# Nanobody variants against a putative pterin-4-alpha-carbinolamine dehydratase

The target is a putative pterin-4-alpha-carbinolamine dehydratase from Cyanophyceae.

Target sequence: MSELLSEASIKEKISSLTDWDKIGTSLRRTKKLENFVEAIAFVNKLVEPAEVANHHPDISISYNKVTINLTTHDAGGLTQKDFDLAKVISQIE

Starting nanobody, numbered sequentially along the chain: EVQLVESGGGLVQTGDSLRLSCAASGSLSDDLGMAWFRQAPGKQRELVARVFNDEPASYADFAKVRFTISRDTAKQTVYLQMSSLRPEDTAVYYCAVFLSEVLYWGQGTQVTVSS

The two are predicted to dock like this:
């Protein structure tokens, strides 16, 4: 079972993430692609890591911008699962 | 570092059964996702089955009846039992493991089902 991370742990973990912001109880990243086709292609690359981790982000697409939100709803905030998946997503082009 | 080795693929006939194995080397933790994917020629790679920790297994619709994922935690091995194989099951089957902050992939094992 995933447990809520302490504020100290969150500060430490967020320092190793580029392009992610802490927004309330979530991690958020917005990536701008060349066009809509590339935005969809990027979203499709998120499927495999999310499925294997059994942890699924909230995703929104606005033309060429993809916004990814990660939180652990059952825990009511950020857990290690959020940071693990965020790190993997950060490596996806 | 984790390395994954798939085995058990091969050439079989329609209606046959096969069991694929994926052995993980290295140290594994409790927060472990394990899955099988497949990629047929000219198609996108697709999820076949997934298991995460002690949660119930999840299957793609085409696999729900004919395929079973299982794991041997002591051997750090995940299996895919495939029965009633059809020509459309022909693909390279990949093992994937999500451990900590990394998604690991095996090299794939070829399954070919002849008419």
């Amino acid at each position: 079972m995933s447990e809520l991370l302490s504020e100290a742990s969150i500060k430490e973990k967020i320092s190793s993430l580029t392009d992610w912001d802490k927004i309330g109880t979530s991690l958020r990243r917005t990536k701008k692609l060349e066009n809509f086709v590339e935005a969809i292609a990027f979203v499709n690359k998120l499927v495999e890591p999310a499925e294997v981790a059994n942890h699924h982000p909230d995703i929104s697409i606005s033309y060429n911008k993809v916004t990814i939100n990660l939180t652990t709803h059952d825990a009511g905030g950020l857990t290690q699962k959020d940071f693990d998946l965020a790190k993997v997503i950060s490596q996806i082009e | 570092e984790v390395q994954l080795v798939e085995s058990g693929g091969g050439l079989v006939q329609t209606g046959d059964s096969l069991r694929l194995s994926c052995a993980a080397s290295g140290s594994l933790s409790d927060d472990l996702g394990m899955a099988w994917f497949r990629q047929a020629p000219g198609k996108q790679r697709e999820l076949v089955a997934r298991v995460f920790n002690d949660e119930p297994a999840s299957y793609a619709d085409f696999a729900k009846v004919r395929f079973t994922i299982s794991r041997d935690t002591a051997k750090q091995t995940v299996y895919l039992q495939m029965s009633s194989l059809r020509p459309e099951d022909t693909a390279v089957y990949y093992c994937a493991v999500f451990l900590s902050e990394v998604l690991y992939w095996g090299q794939g094992t070829q399954v070919t089902v002849s008419s």

All structures and effects on binding here are computed, not measured, and reflect how a structure prediction model judges the interface.

## 1. Positions 50 and 97

Substituting R to Y at position 50 and V to I at position 97 is expected to reduce affinity sharply. In the starting binder, R50 of CDR2 hydrogen-bonds to target N54 and the backbone of target E51, while V97 of CDR3 only grazes target V52. The variant has no reliable pose. Tyrosine probably cannot reproduce arginine's bonds, though the substitutions are not separated. The starting sequence remains the working design.

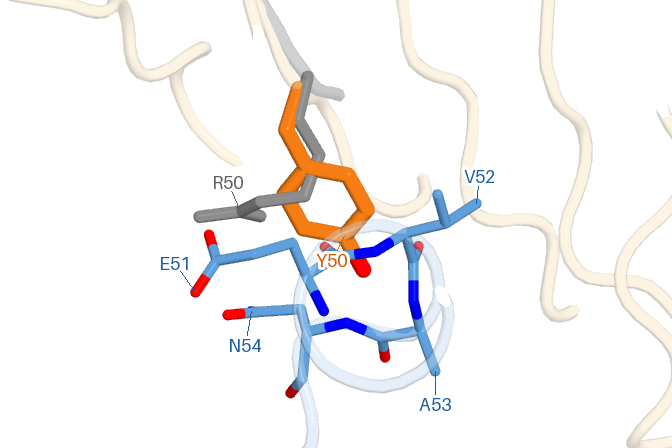
R to Y at position 50, laid onto the earlier pose by target E51, V52 and N54, with the old side chain gray, the new one orange and the target blue. The close-ups each come from a single predicted structure, whose polar contacts are dashed; some don't hold up in repeat predictions, and the text doesn't count them.

## 2. Positions 33 and 55

With G to W at position 33 and E to H at position 55, the variant scores below the working design. Binder G33 in CDR1 lies just against target V52, and binder E55 in CDR2 hydrogen-bonds to target N54. No dependable pose emerges. Crowding by tryptophan or a disrupted hydrogen bond could be responsible, and neither substitution is kept.

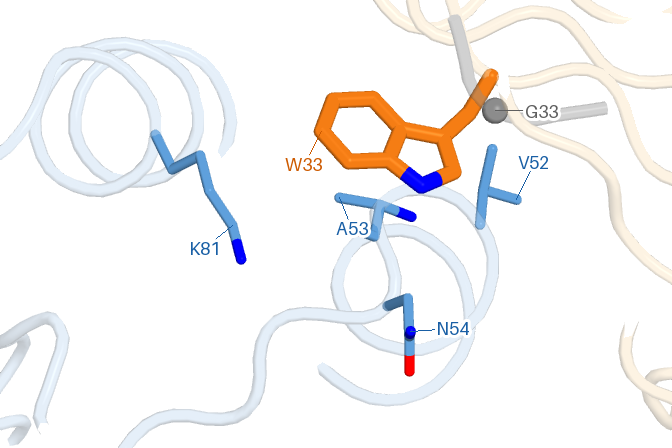
G to W at position 33, with target V52, A53, N54 and K81.

## 3. Positions 101 and 102

The modelled interface improves with E to G at position 101 and V to R at position 102, both in CDR3. Binder E101 forms a salt bridge with target K87 but also sits near the like-charged target D84. Glycine gives up both interactions and only brushes that helix, while binder L103 gains contact with target E48. Position 102 skims target V88 before and after. Relief of repulsion or crowding is plausible, though unproven in a paired change. This becomes the working design.

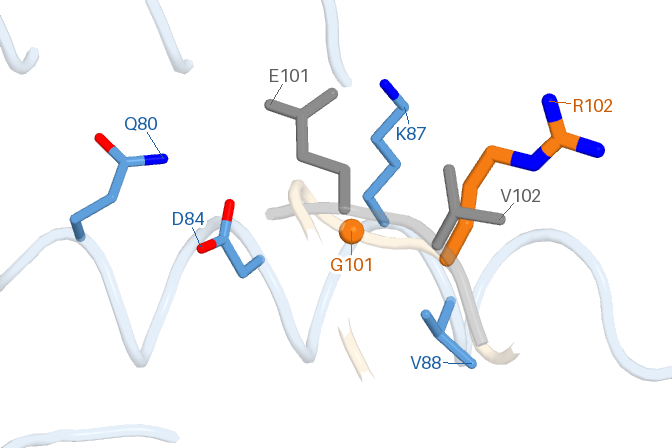
E to G at position 101 and V to R at position 102, with target D84, K87 and V88.

## 4. Position 103

L to G at position 103 scores far below the working design. This CDR3 leucine rests against target E48, P49 and V52, and without it the model finds no convincing pose. Its side chain likely supplies essential nonpolar cover for this helix, and a glycine may also loosen the loop. Leucine stays.

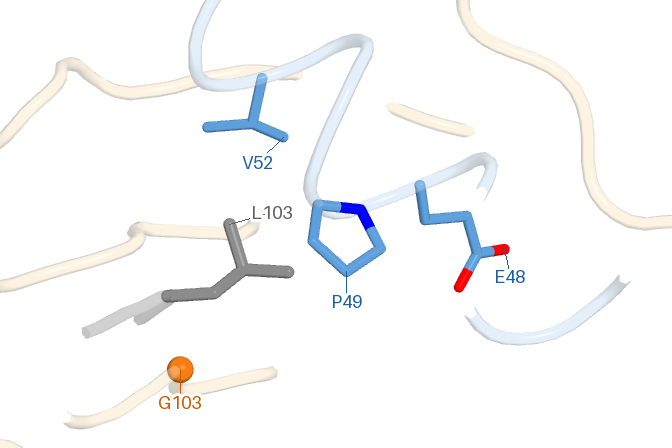
L to G at position 103, with target E48, P49 and V52.

## 5. Positions 55 and 101

A large drop in affinity is expected from E to D at position 55 with G to R at position 101. The binding pose becomes uncertain. Aspartate may be too short to keep the hydrogen bond to target N54, while arginine brings bulk and positive charge near target K87. Both are discarded.

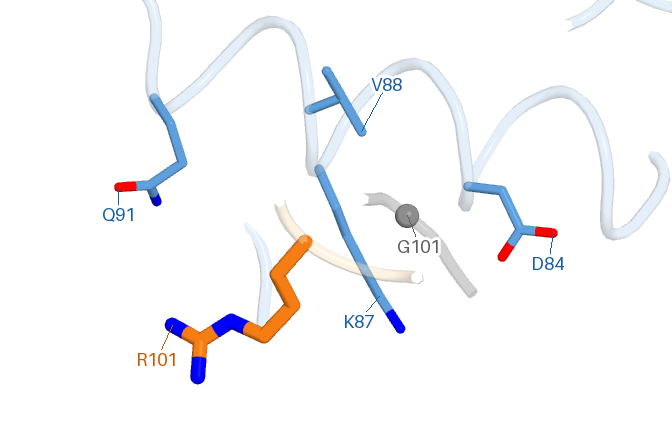
G to R at position 101, with target D84, K87, V88 and Q91.

## 6. Positions 97 and 101

When V to A at position 97 accompanies G to R at position 101, the modelled interface deteriorates severely. Again no pose is trustworthy. Binder V97 has only marginal contact with target V52, although it may support CDR3. Arginine, shared with the previous variant, is the likelier cause. The working design is unchanged.

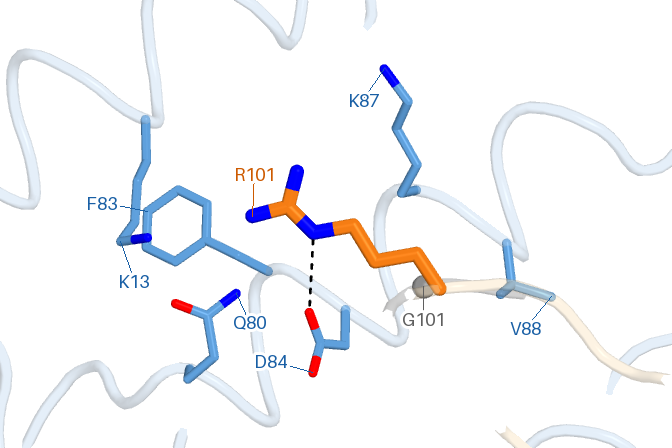
G to R at position 101, with target residues including D84, K87 and V88.

## 7. Positions 33 and 98

The variant carrying G to Y at position 33 and F to Y at position 98 scores far below the working design. Binder F98 in CDR3 nestles between target helices, against V52, A53, D84, L85 and V88. A hydroxyl may be hard to bury there, and a ring at position 33 may crowd target V52. With no reliable pose, these explanations stay tentative, and the pair is dropped.

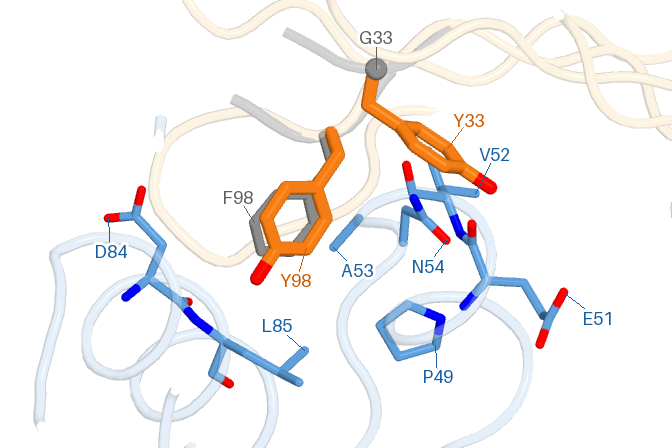
F to Y at position 98 and G to Y at position 33, laid onto the earlier pose by target V52, A53, D84 and L85.

## 8. Position 103

L to I at position 103 is expected to reduce affinity. Isoleucine keeps target P49 and V52 but trades E48 for V88, and binder A96 now meets target V52. Since the side chains are equal in size and similarly nonpolar, shape appears to matter: branching nearer the backbone may shift the fit. Leucine is retained.

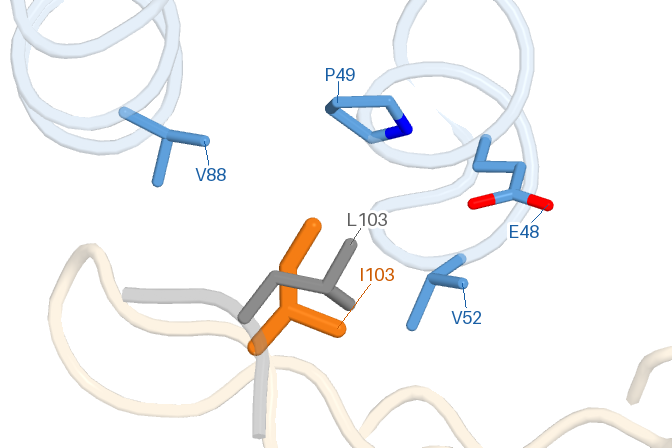
L to I at position 103, with target E48, P49, V52 and V88.

## 9. Positions 33 and 101

The modelled interface deteriorates greatly after G to I at position 33 and G to H at position 101. Both glycines lie close to the target, the first by V52 and the second by D84, K87 and V88. The variant cannot be placed with confidence, perhaps because one or both sites lack room. Both glycines stay.

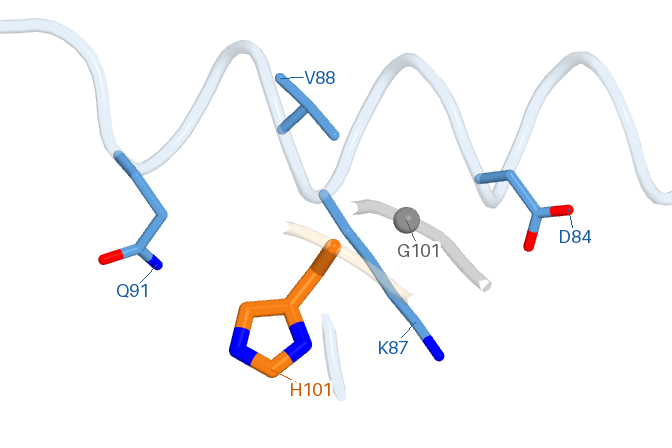
G to H at position 101, with target D84, K87, V88 and Q91.

## 10. Position 54

D to I at position 54 scores about level with the working design. This CDR2 aspartate makes only glancing contact with target M1, and isoleucine makes no lasting contact. The position seems peripheral, and the substitution is not adopted.

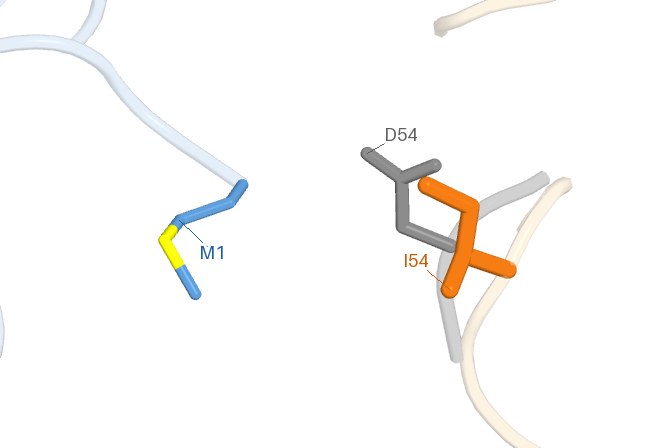
D to I at position 54, with target M1.

## 11. Positions 102 and 103

Combining R to W at position 102 with L to I at position 103 is expected to reduce affinity greatly. Tryptophan leans on target K87, while isoleucine touches target P49 and V88 but loses E48 and V52. The setback exceeds that of isoleucine alone, suggesting that tryptophan further disturbs CDR3 in this combination. Neither is carried forward.

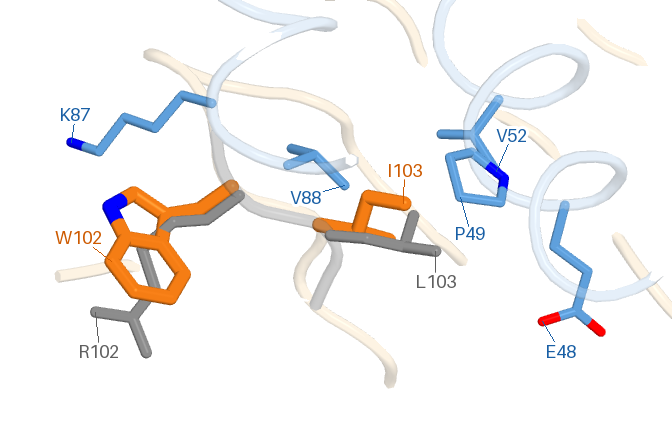
L to I at position 103 and R to W at position 102, with target P49, V52, K87 and V88.

## 12. Position 101

On its own, G to Y at position 101 scores far below the working design. Tyrosine presses against target D84, K87 and V88, and binder E55 gains a salt bridge to target K81. However, binder F98 loses target D84, and binder F52 and E55 both lose their contact with target N54. The ring seems to push the binder out of register, so glycine remains.

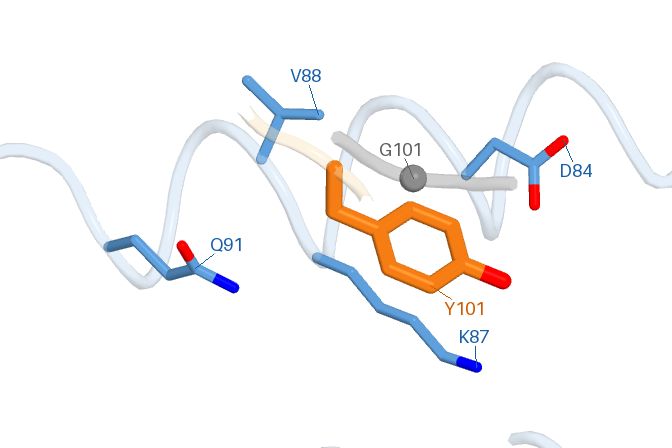
G to Y at position 101, with target D84, K87, V88 and Q91.

## 13. Position 99

With L to S at position 99, the modelled interface improves. Neither side chain at this CDR3 position has sustained contact with the target. Elsewhere, binder E55 gains a salt bridge to target K81, while binder D31 comes near the like-charged target D84. The benefit is presumably indirect, perhaps through loop shape, and the contacts do not settle it. The variant becomes the working design.

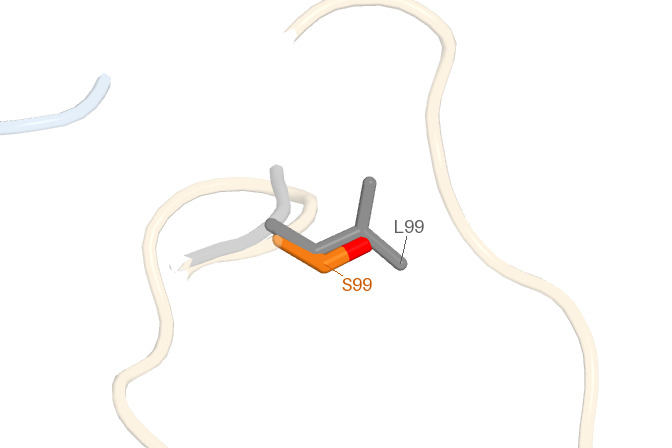
L to S at position 99, with no target residue near enough to draw.

## 14. Positions 31 and 101

D to W at position 31 together with G to R at position 101 makes the modelled interface deteriorate markedly. In CDR1, tryptophan removes the like-charge pairing with target D84 but finds no contact of its own. Arginine only brushes target K87 and V88, and binder framework residue L47 loses target E51. This fits a preference for glycine at 101, without isolating it. Both substitutions are set aside.

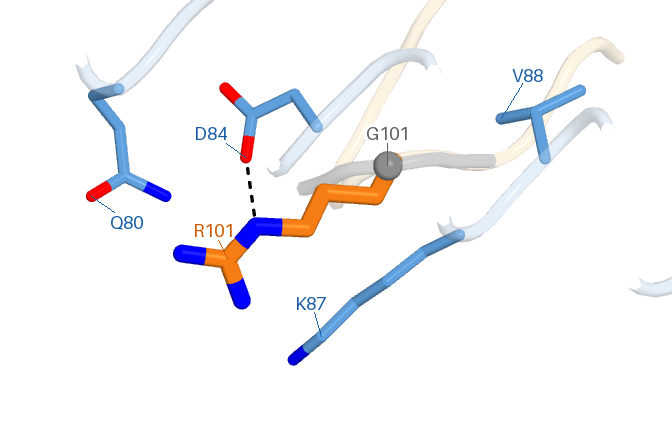
G to R at position 101, with target Q80, D84, K87 and V88.

## 15. Positions 58 and 102

S to K at position 58 with R to V at position 102 is expected to enhance affinity. Where the CDR2 serine has no stable contact, lysine forms a salt bridge with target E51, and binder R50 gives up its own bridge to that glutamate. Valine, the starting residue at 102, lightly touches target K87. The new charge pair is the more evident explanation, though it is not tested alone. Both enter the working design.

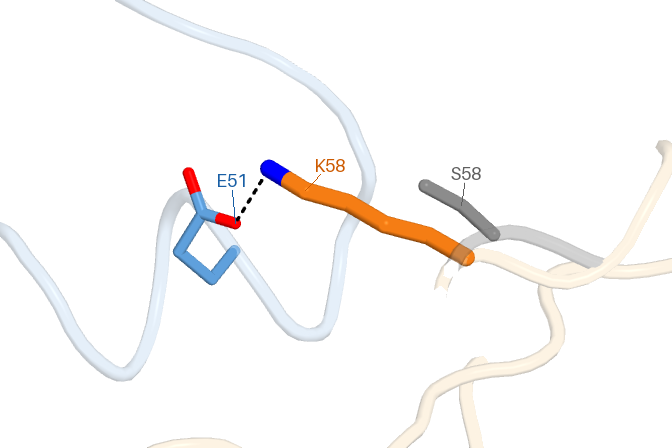
S to K at position 58, with target E51.

## 16. Position 33

G to A at position 33 scores below the working design. The added methyl group meets target V52, and binder D31 leaves target D84, but binder F52 in CDR2 loses target A53 and N54. Even this small side chain appears to displace useful packing, consistent with the larger residues tried here. Glycine is kept.

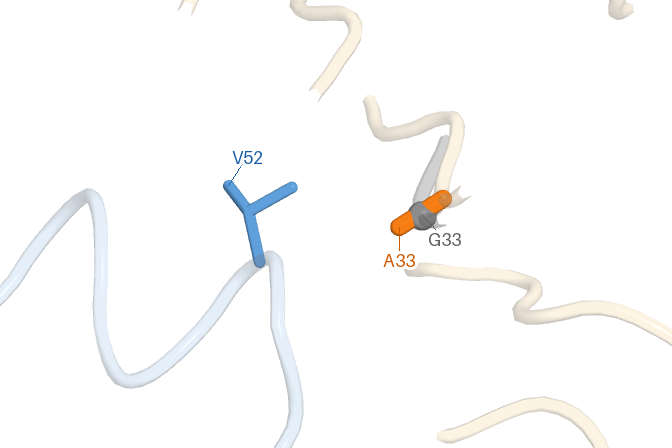
G to A at position 33, with target V52.

## 17. Positions 33 and 98

Pairing G to A at position 33 with F to I at position 98 is expected to reduce affinity. Isoleucine holds target V52, A53 and V88 but misses D84, which gains a backbone hydrogen bond from binder G101. Binder F52 again loses target A53 and N54. Alanine alone gives a similar setback, so isoleucine offers no rescue and its own effect is unclear. Neither is kept.

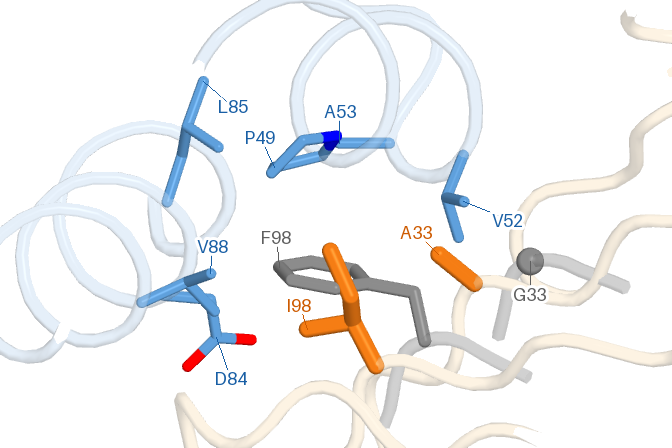
F to I at position 98 and G to A at position 33, with target V52, A53, D84 and V88.

## The resulting design and what the target favors

The best design is variant 15, which scores far above the start and has a confidently predicted interface. It carries S to K at position 58, L to S at position 99 and E to G at position 101.

Final sequence: EVQLVESGGGLVQTGDSLRLSCAASGSLSDDLGMAWFRQAPGKQRELVARVFNDEPAKYADFAKVRFTISRDTAKQTVYLQMSSLRPEDTAVYYCAVFSSGVLYWGQGTQVTVSS

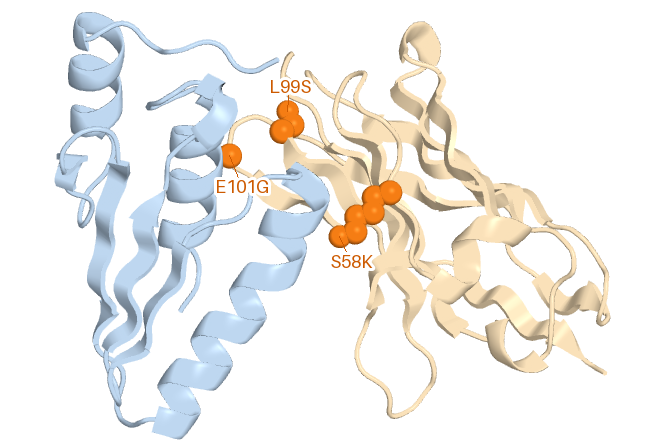
The final complex, with the target pale blue, the binder pale orange and side chains that differ from the start as orange spheres.

The predictions favor nonpolar cover around target V52, supplied by binder A35, F37, F98 and L103. Leucine suits position 103 better than isoleucine or glycine, and no variant replacing F98 improves on it, though none does so alone.

Around this core, the models favor complementary polar side chains. Binder R45 pairs with target E48, K58 with target E51, and E55 with target K81. Binder R50 and E55 hydrogen-bond to target N54, and binder F52 lies against target A53, N54 and K81.

They also favor small residues where the chains come close: glycine at binder positions 33 and 101, and, apparently indirectly, serine at 99. In the final model, binder S100 and G101 make backbone hydrogen bonds with target K87 and V88, respectively. The changes to avoid are any added side chain at 33, bulk at 101, and reshaping L103. Such substitutions can create local contacts while disturbing established ones, and still lower the predicted affinity.